# Mutating an antibody against acyl carrier protein

Target, bacterial acyl carrier protein: MSTFDKVKEVIVDKLGVEEDKIETSSSFVDDLGADSLDTVELIMQLEEEFGIEIPDESAEKMTTVQQAVDYIEENQ

Starting antibody, its heavy (HC) and light (LC) chains each numbered sequentially: VH: QVQLQQPGAELVKPGTSMKLSCKASGYTFTSYYMHWVKQRPGQGLEWIGMIRPGWGIIKYNENFKSKATLTVDKSSSTAYMQFSSLTSEDSAVYYCVRNPLSTDINAMILGYWGQGTTLTVSS VL: DIVLTQSPASLAVSLGQRATISCRASESLQRYFLTNLHWYQQKPGQPPKLLIFRVSNLQSGIPVRFSGSGSRTDFTLTINPVEADDVATYYCHQSRPGLSTFGSGTKLEIK

This is the structural model for those sequences.
């Protein structure tokens, strides 16, 4: 599975959106309907499931699916 | 029901390589994390690492990176931990452990434990 | 590394009384709204068993006489009332992503 496919599973689990509506360009807030609590929980779930740390500075810049994928691939 | 089957005991010589097995049943093997934990007699618990069979993600405790290699065989739903060059300090009970749920934030929680394999490294 | 210091190393409690076990972390275990401190019970000859996750959440099938509390660095496992079946060693565990550590354990005995 690609990193995008794995991140997509986390997004479906956390946000409950339809899998086919998730694109690499999707914004968590604007396109996928995440509120501020959702984004925090998504970050925490990504940290645990990929076994990485996402500093707050990096998390603040992580507004799209592609940005999350890029960070994970650079920090695996 | 969730079951993690481990051999009860293994006896090996120093300097050899050994692969411990953990056969999973009662759940979707690829949807959960498998952890490995070491316990020496009279000493506490040490986390070795984790692997997610479906994703291929592997993370190790730094103290075990040069000692242990985690693998899986998805067709047999079996997780493995292989040792490099065994010493007497590797004599311990080794547990495989699954996280509680396939959803939510719980990948690092140690939910279901195998019975453990007692590894004895004898000179 | 995050060090977890458990106290006492052992304690003896009369049946029907309260047991209190402490776990102190070398740094805060809080990440946003969650605190990754968990408790396990290990009876002789058995693997550990999850009792409580994330400070105070009781694992399914665990009796309500087990409870957890605390925040940041100071955590407590309480068993009230203590029963004969509770003779075991108890471990706290912190589960920082990519690295987790355990306390040294507290043995509970019935006096």
């Amino acid at each position: 599975m690609s990193t995008f496919d794995k991140v997509k599973e986390v997004i479906v689990d956390k946000l409950g959106v339809e899998e086919d509506k998730i694109e690499t360009s999707s914004s968590f807030v604007d396109d996928l309907g995440a509120d501020s609590l959702d984004t925090v929980e998504l970050i925490m779930q990504l940290e645990e499931e990929f076994g990485i740390e996402i500093p707050d500075e990096s998390a603040e810049k992580m507004t799209t699916v592609q940005q999350a994928v890029d960070y994970i691939e650079e920090n695996q | 029901q969730v079951q993690l089957q481990q051999p009860g005991a293994e006896l090996v010589k120093p300097g050899t390589s050994m692969k411990l097995s953990c056969k999973a049943s009662g759940y979707t093997f690829t949807s959960y994390y498998m952890h490995w934990v070491k316990q020496r007699p009279g000493q506490g618990l040490e986390w070795i690492g984790m692997i997610r069979p479906g994703w291929g993600i592997i993370k190790y405790n730094e103290n075990f990176k040069s000692k242990a290699t985690l693998t899986v065989d998805k067709s047999s739903s079996t997780a493995y931990m292989q040792f490099s060059s065994l010493t007497s300090e590797d004599s311990a009970v080794y547990y495989c452990v699954r996280n509680p749920l396939s959803t939510d934030i719980n990948a690092m929680i140690l939910g279901y434990w195998g019975q453990g394999t007692t590894l004895t490294v004898s000179s | 590394d995050i060090v977890l210091t458990q106290s006492p190393a052992s304690l003896a409690v009369s049946l029907g009384q309260r047991a209190t076990i402490s776990c102190r972390a070398s740094e805060s275990l809080q990440r946003y709204f969650l605190t990754n401190l968990h408790w396990y019970q290990q009876k002789p000859g058995q693997p550990p068993k999850l009792l409580i996750f994330r400070v105070s959440n009781l694992q399914s099938g665990i009796p309500v006489r087990f409870s957890g509390s605390g925040s940041r660095t100071d955590f407590t496992l309480t068993i009230n009332p203590v029963e004969a079946d509770d003779v075991a060693t108890y471990y706290c565990h912190q589960s920082r992503p990519g690295l987790s550590t355990f306390g040294s354990g507290t043995k509970l005995e019935i006096k």

The structures and binding effects here are a model's predictions, presumably sensible but not measured.

## HC aspartate 104 to lysine

The starting design is the first reference, and its HC Asp104 backbone hydrogen-bonds to target Asp13. What does reversing the side chain's charge do?

Result: Predicted binding is greatly reduced, and the model finds no reliable pose. Lysine should suit an acidic neighbour, so the contacts do not explain this.

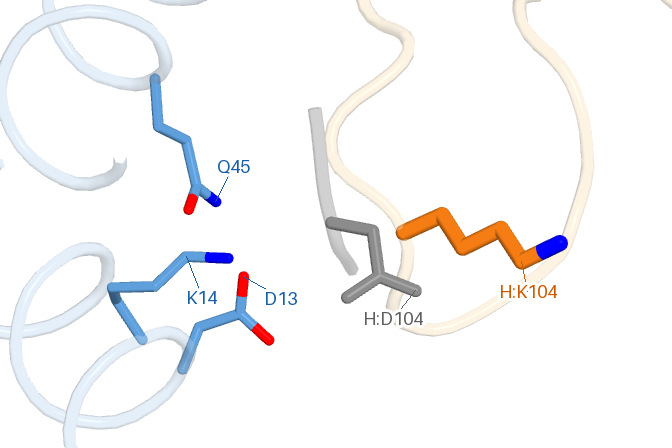
HC aspartate 104 to lysine, overlaid on the reference pose near target Asp13, Lys14 and Gln45, with the old side chain gray, the new orange and the target blue. Throughout, dashed lines are the polar contacts of just the one model drawn; the text counts only contacts that most of the models share.

## HC tyrosine 33 to tryptophan

HC Tyr33 rests against target Glu49 and hydrogen-bonds to its backbone. How does a larger ring fare?

Result: Predicted binding is essentially unchanged, so the reference stays. Tryptophan loses the hydrogen bond but touches target Phe50 as well as Glu49, perhaps an even trade.

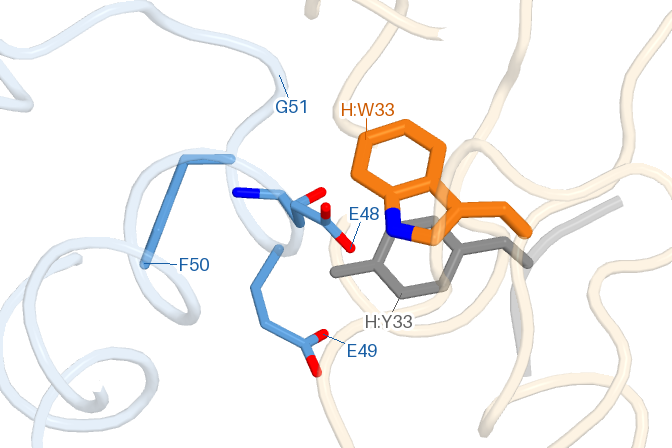
HC tyrosine 33 to tryptophan, beside target Glu48 through Gly51.

## HC tyrosine 33 to valine, lysine 59 to arginine and aspartate 104 to proline

HC Tyr33 contacts target Glu49, HC Lys59 meets target Gly51, and HC Asp104 bonds to target Asp13. What follows from replacing them together?

Result: The mutant comes out far behind in the prediction, with its placement uncertain. Valine removes a ring and proline restricts the backbone, but neither effect is isolated.

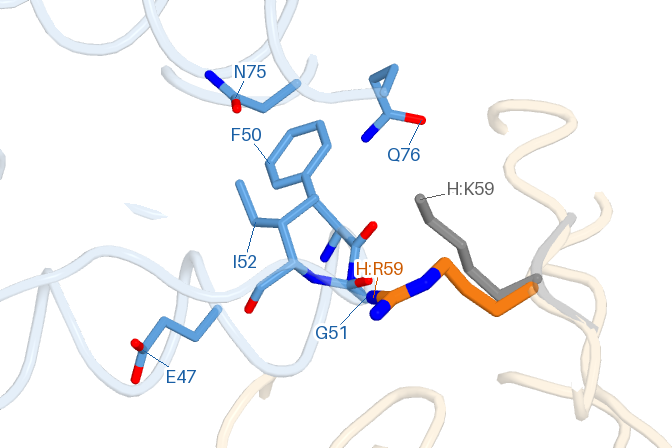
HC lysine 59 to arginine, overlaid on the reference pose near target Phe50, Gly51 and Asn75.

## LC leucine 34 to isoleucine

LC Leu34 lies against target Met44. Does the branching of this side chain matter?

Result: The mutant performs about equally in silico and is not kept. Isoleucine still touches target Met44, and LC Asn36 gains a hydrogen bond to target Glu48. Either hydrophobic shape seems adequate.

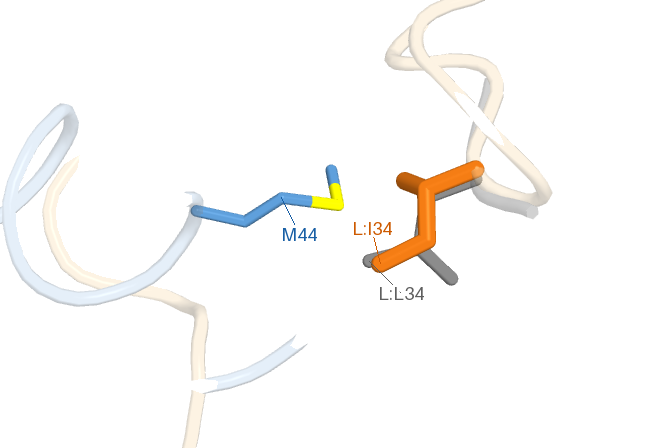
LC leucine 34 to isoleucine, beside target Met44.

## LC tyrosine 32 to phenylalanine, leucine 34 to isoleucine and proline 97 to tyrosine

LC Tyr32 touches target Val40 and Met44 and hydrogen-bonds to Asp56. LC Leu34 meets target Met44, and LC Pro97 meets target Glu47 and Glu48. How does this combination compare?

Result: It underperforms badly in silico, without a dependable pose. Isoleucine is tolerated alone, so suspicion falls on the lost hydroxyl or the bulk replacing proline.

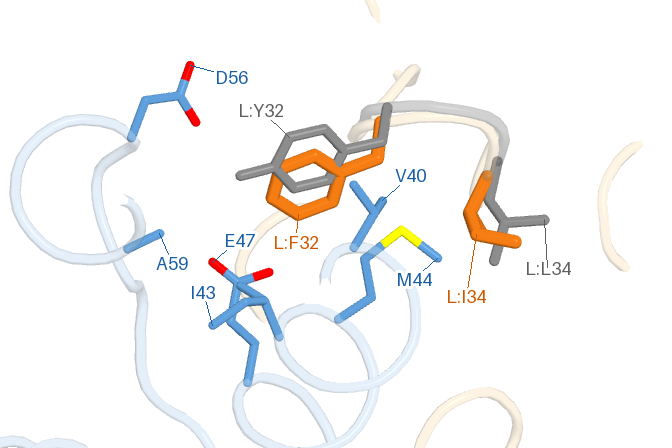
LC tyrosine 32 to phenylalanine and leucine 34 to isoleucine, overlaid on the reference pose near target Val40, Met44 and Asp56.

## HC tyrosine 33 to tryptophan; LC phenylalanine 33 to tyrosine and leucine 99 to arginine

HC Tyr33 contacts target Glu49, LC Phe33 touches target Leu37 and Val40, and LC Leu99 has no stable contact. What do these mutations do together?

Result: The mutant comes out ahead in the prediction and becomes the reference. HC Trp33 covers target Phe50 and Gly51, LC Tyr33 meets target Val40, Glu41 and Met44, and LC Arg99 forms a salt bridge with target Glu53. Elsewhere, LC Arg54 loses its bridge to target Glu48. Tryptophan alone is neutral, so the LC mutations may contribute, plausibly by complementing acidic residues.

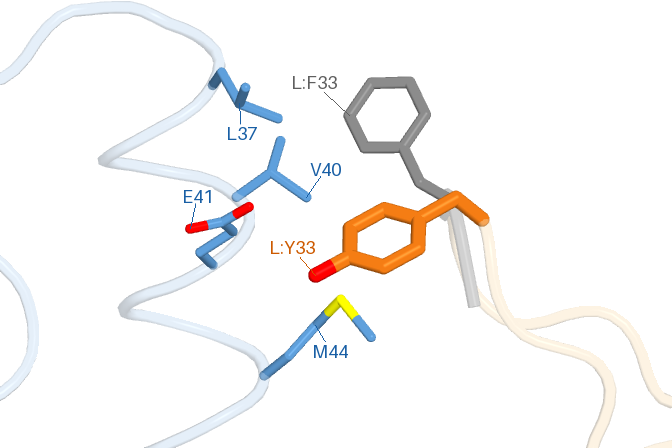
LC phenylalanine 33 to tyrosine, beside target Leu37, Val40, Glu41 and Met44.

## LC arginine 31 to threonine, tyrosine 32 to phenylalanine and arginine 96 to serine

LC Arg31 pairs with target Glu47 and Asp56, and LC Arg96 with target Glu53. LC Tyr32 touches target Val40, Ile43 and Met44 and bonds to Asp56. What is the effect of these uncharged replacements?

Result: They are predicted to diminish binding sharply, and no trustworthy pose emerges. Losing the salt bridges is a likely cause, though the missing hydroxyl may also matter.

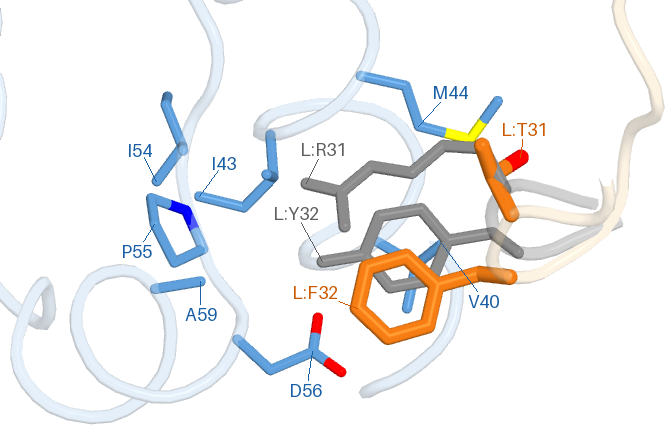
LC arginine 31 to threonine and tyrosine 32 to phenylalanine, overlaid on the reference pose near target Met44, Ile54 and Asp56.

## HC isoleucine 57 to leucine, asparagine 99 to serine and aspartate 104 to lysine

HC Ile57 touches target Phe50, HC Asn99 makes no lasting contact, and HC Asp104 now only grazes target Gln45 and Glu48. Where does this mutant land?

Result: Predicted binding is improved, making this the reference. HC Leu57 keeps the contact with target Phe50, HC Ser99 has no steady partner, and HC Lys104 forms a salt bridge with target Asp13. HC Ile105 loses contact with target Met44 and Glu48. The same lysine fares poorly in the starting design, so its effect apparently depends on its surroundings, and no single mutation earns the credit.

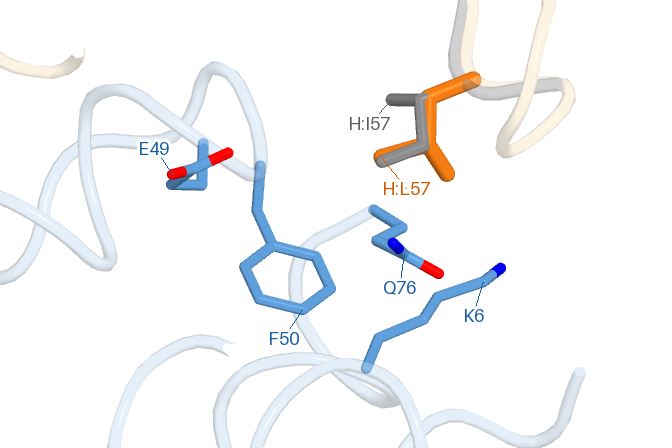
HC isoleucine 57 to leucine, near target Lys6, Glu49 and Phe50.

## HC leucine 57 to isoleucine; LC asparagine 36 to threonine and arginine 96 to tryptophan

HC Leu57 touches target Phe50, LC Asn36 lacks a steady partner, and LC Arg96 pairs with target Glu53. How does the prediction respond?

Result: The mutant falls far behind, with no convincing pose. Earlier references carry the isoleucine, so exchanging a salt bridge for a bulky neutral ring is a likelier, though unproven, cause.

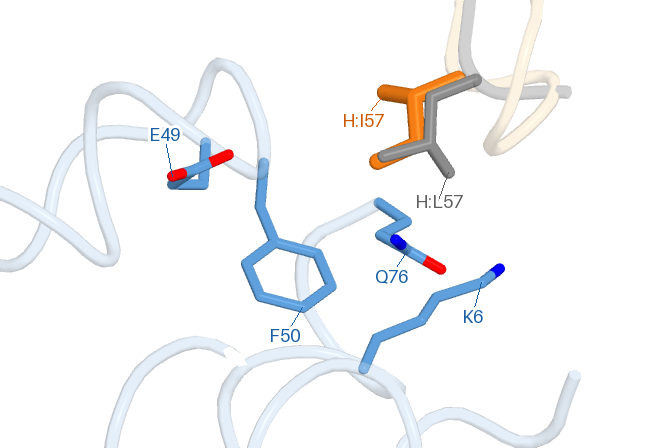
HC leucine 57 to isoleucine, overlaid on the reference pose near target Glu49 and Phe50.

## HC leucine 57 to tyrosine and methionine 108 to arginine; LC tyrosine 32 to aspartate

HC Leu57 meets target Phe50, while HC Met108 touches target Glu48 and bonds to it through its own backbone. LC Tyr32 covers target Val40, Ile43 and Met44. What happens with more polar residues here?

Result: Predicted binding drops steeply, and the pose is unresolved. Aspartate seems ill suited to a hydrophobic patch among acidic residues, but the other mutations may share responsibility.

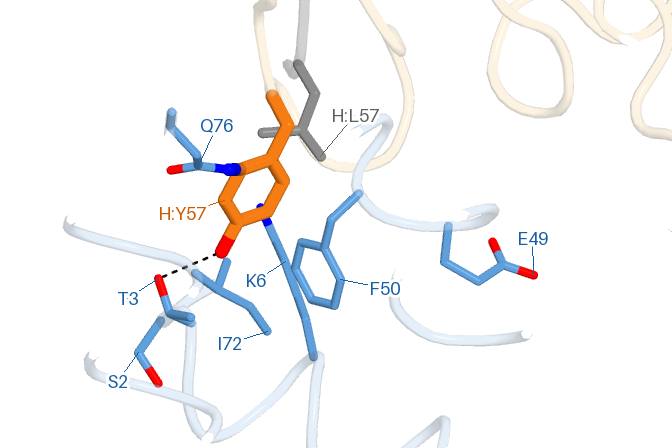
HC leucine 57 to tyrosine, near target Lys6, Phe50 and Gln76.

## LC tyrosine 33 to arginine

LC Tyr33 lies against target Val40, Glu41 and Met44 and hydrogen-bonds to Glu41. How does a positive charge fare here?

Result: The mutant heavily underperforms in silico. Arginine touches only target Leu37, and LC Arg31 loses its salt bridge to target Asp56. The ring's coverage of the helix probably matters more than a possible charge pair.

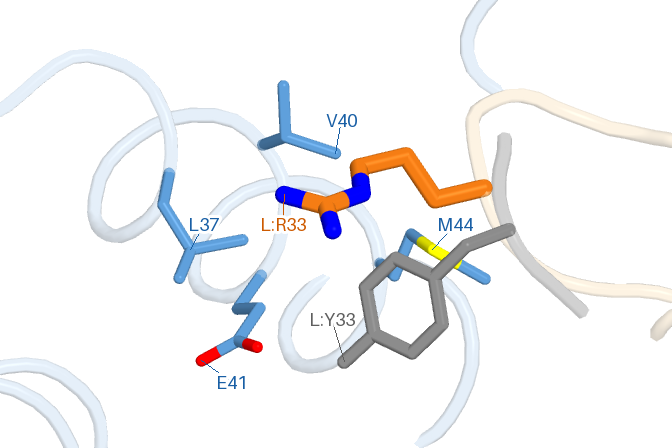
LC tyrosine 33 to arginine, near target Leu37, Val40, Glu41 and Met44.

## HC tryptophan 55 to tyrosine and asparagine 106 to alanine; LC arginine 54 to leucine

HC Trp55 touches target Lys6, Glu49 and Phe50, and its backbone bonds to that lysine. HC Asn106 and LC Arg54 just brush target Glu48. What do smaller residues do?

Result: Predicted binding is much reduced, with no settled pose. Tryptophan has the most contact to lose, although removing a positive charge near target Glu48 could also count.

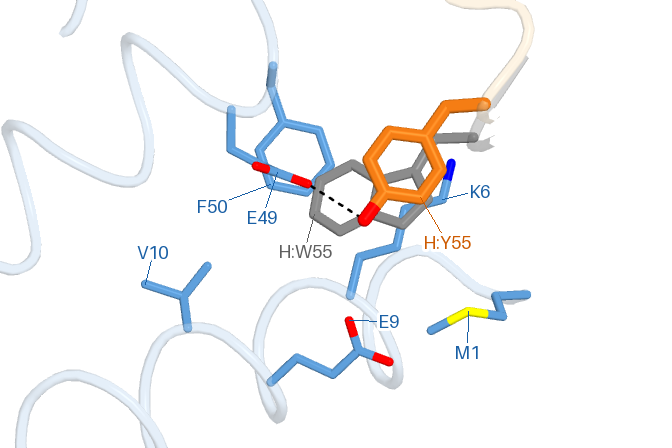
HC tryptophan 55 to tyrosine, near target Lys6, Glu49 and Phe50.

## HC tryptophan 55 to phenylalanine and alanine 107 to serine; LC tyrosine 33 to phenylalanine

HC Trp55 spans target Lys6, Glu49 and Phe50. HC Ala107 nestles against target Glu48 with a backbone hydrogen bond, and LC Tyr33 bonds to target Glu41. How do these conservative mutations compare?

Result: They come out far behind in the prediction, which cannot place the antibody reliably. The starting design accommodates LC Phe33, so shrinking HC Trp55 is again a suspect, though not tested alone.

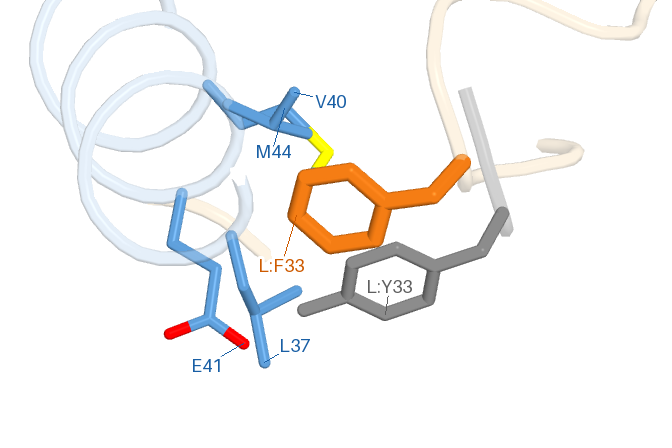
LC tyrosine 33 to phenylalanine, overlaid on the reference pose near target Val40, Glu41 and Met44.

## LC tyrosine 33 to lysine

LC Tyr33 covers target Val40 and Met44 and bonds to Glu41. What does lysine do in its place?

Result: It is predicted to diminish binding greatly, leaving the pose in doubt. Together with the arginine mutant, this suggests that a flexible cation cannot replace the aromatic ring.

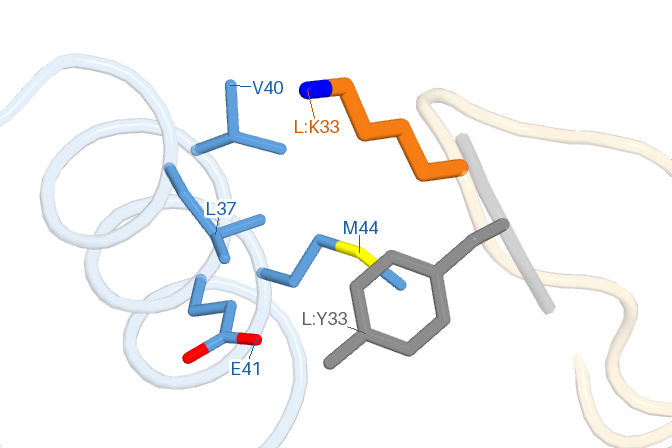
LC tyrosine 33 to lysine, near target Val40, Glu41 and Met44.

## HC arginine 52 to tyrosine; LC leucine 34 to isoleucine and glycine 98 to glutamate

HC Arg52 forms a salt bridge with target Glu49 and bonds to its backbone. LC Leu34 touches target Met44, and LC Gly98 skims target Gly51. What does this shift in charge do?

Result: The mutant strongly underperforms in silico and lacks a credible pose. Isoleucine is neutral in an earlier reference, so losing a cation or adding an anion beside this acidic surface is the likelier cause.

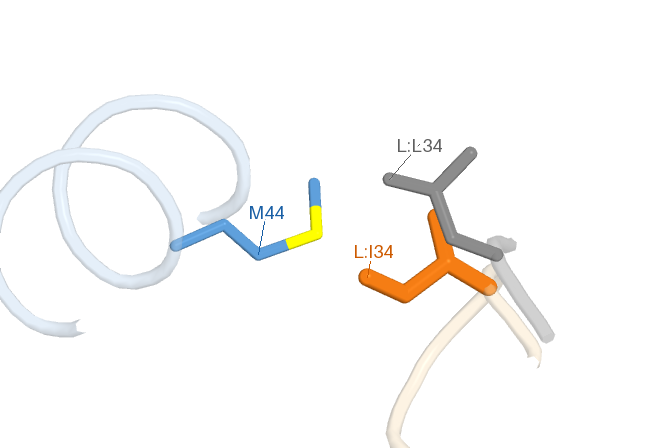
LC leucine 34 to isoleucine, overlaid on the reference pose beside target Met44.

## HC serine 102 to glycine

HC Ser102, in CDR-H3, makes no persistent target contact. Does removing its side chain matter?

Result: The mutation is predicted to boost binding and is kept. Glycine has no steady contact either, but HC Trp33 gains a hydrogen bond to the backbone of target Glu49, HC Lys104 meets target Gln45, and HC Ile105 regains target Met44. The salt bridge from HC Lys104 to target Asp13 disappears. Glycine's flexibility may let the loop settle better against the helix.

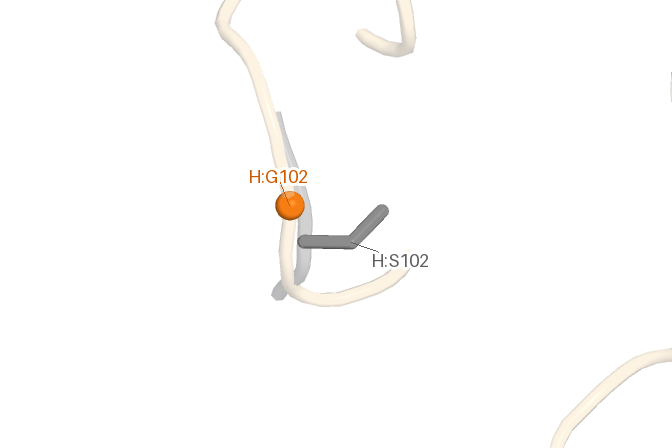
HC serine 102 to glycine, with no target residue near enough to draw.

## What the predictions favor

The best design overall is this glycine mutant: VH: QVQLQQPGAELVKPGTSMKLSCKASGYTFTSYWMHWVKQRPGQGLEWIGMIRPGWGLIKYNENFKSKATLTVDKSSSTAYMQFSSLTSEDSAVYYCVRSPLGTKINAMILGYWGQGTTLTVSS VL: DIVLTQSPASLAVSLGQRATISCRASESLQRYYLTNLHWYQQKPGQPPKLLIFRVSNLQSGIPVRFSGSGSRTDFTLTINPVEADDVATYYCHQSRPGRSTFGSGTKLEIK

It comes out far ahead of the start in the prediction, with a confidently modelled interface. It carries HC Trp33, Leu57, Ser99, Gly102 and Lys104, plus LC Tyr33 and Arg99.

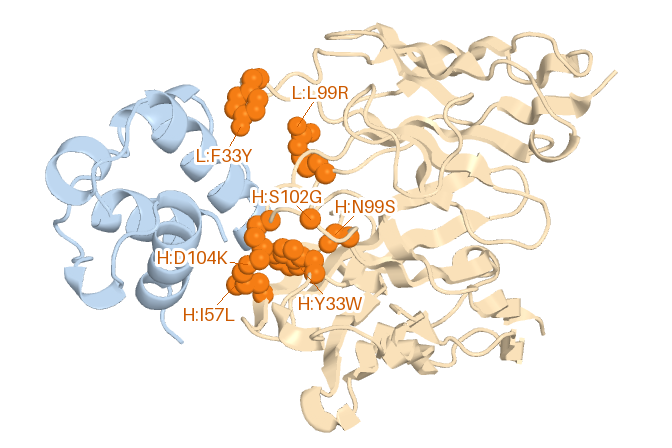
The final complex, with the target pale blue, the antibody pale orange and the mutated side chains as orange spheres.

The predictions favor aromatic and aliphatic coverage of hydrophobic patches. LC Tyr32, Tyr33 and Leu34, with HC Ile105, cover the target helix around Val40 and Met44. HC Trp33, Trp55 and Leu57 gather around target Phe50.

They also favor arginines facing the surrounding acids: HC Arg52 at target Glu49, LC Arg31 at target Glu47 and Asp56, LC Arg54 at target Glu48, and LC Arg96 and Arg99 at target Glu53. In CDR-H3, the backbones of HC Ala107 and Met108 hold target Glu48, and glycine suits HC position 102.

The clearest thing to avoid is a cation in place of LC Tyr33. Removing paired arginines, shrinking HC Trp55, replacing LC Tyr32 and adding acidic residues also look unfavorable, though that evidence comes only from combined mutations.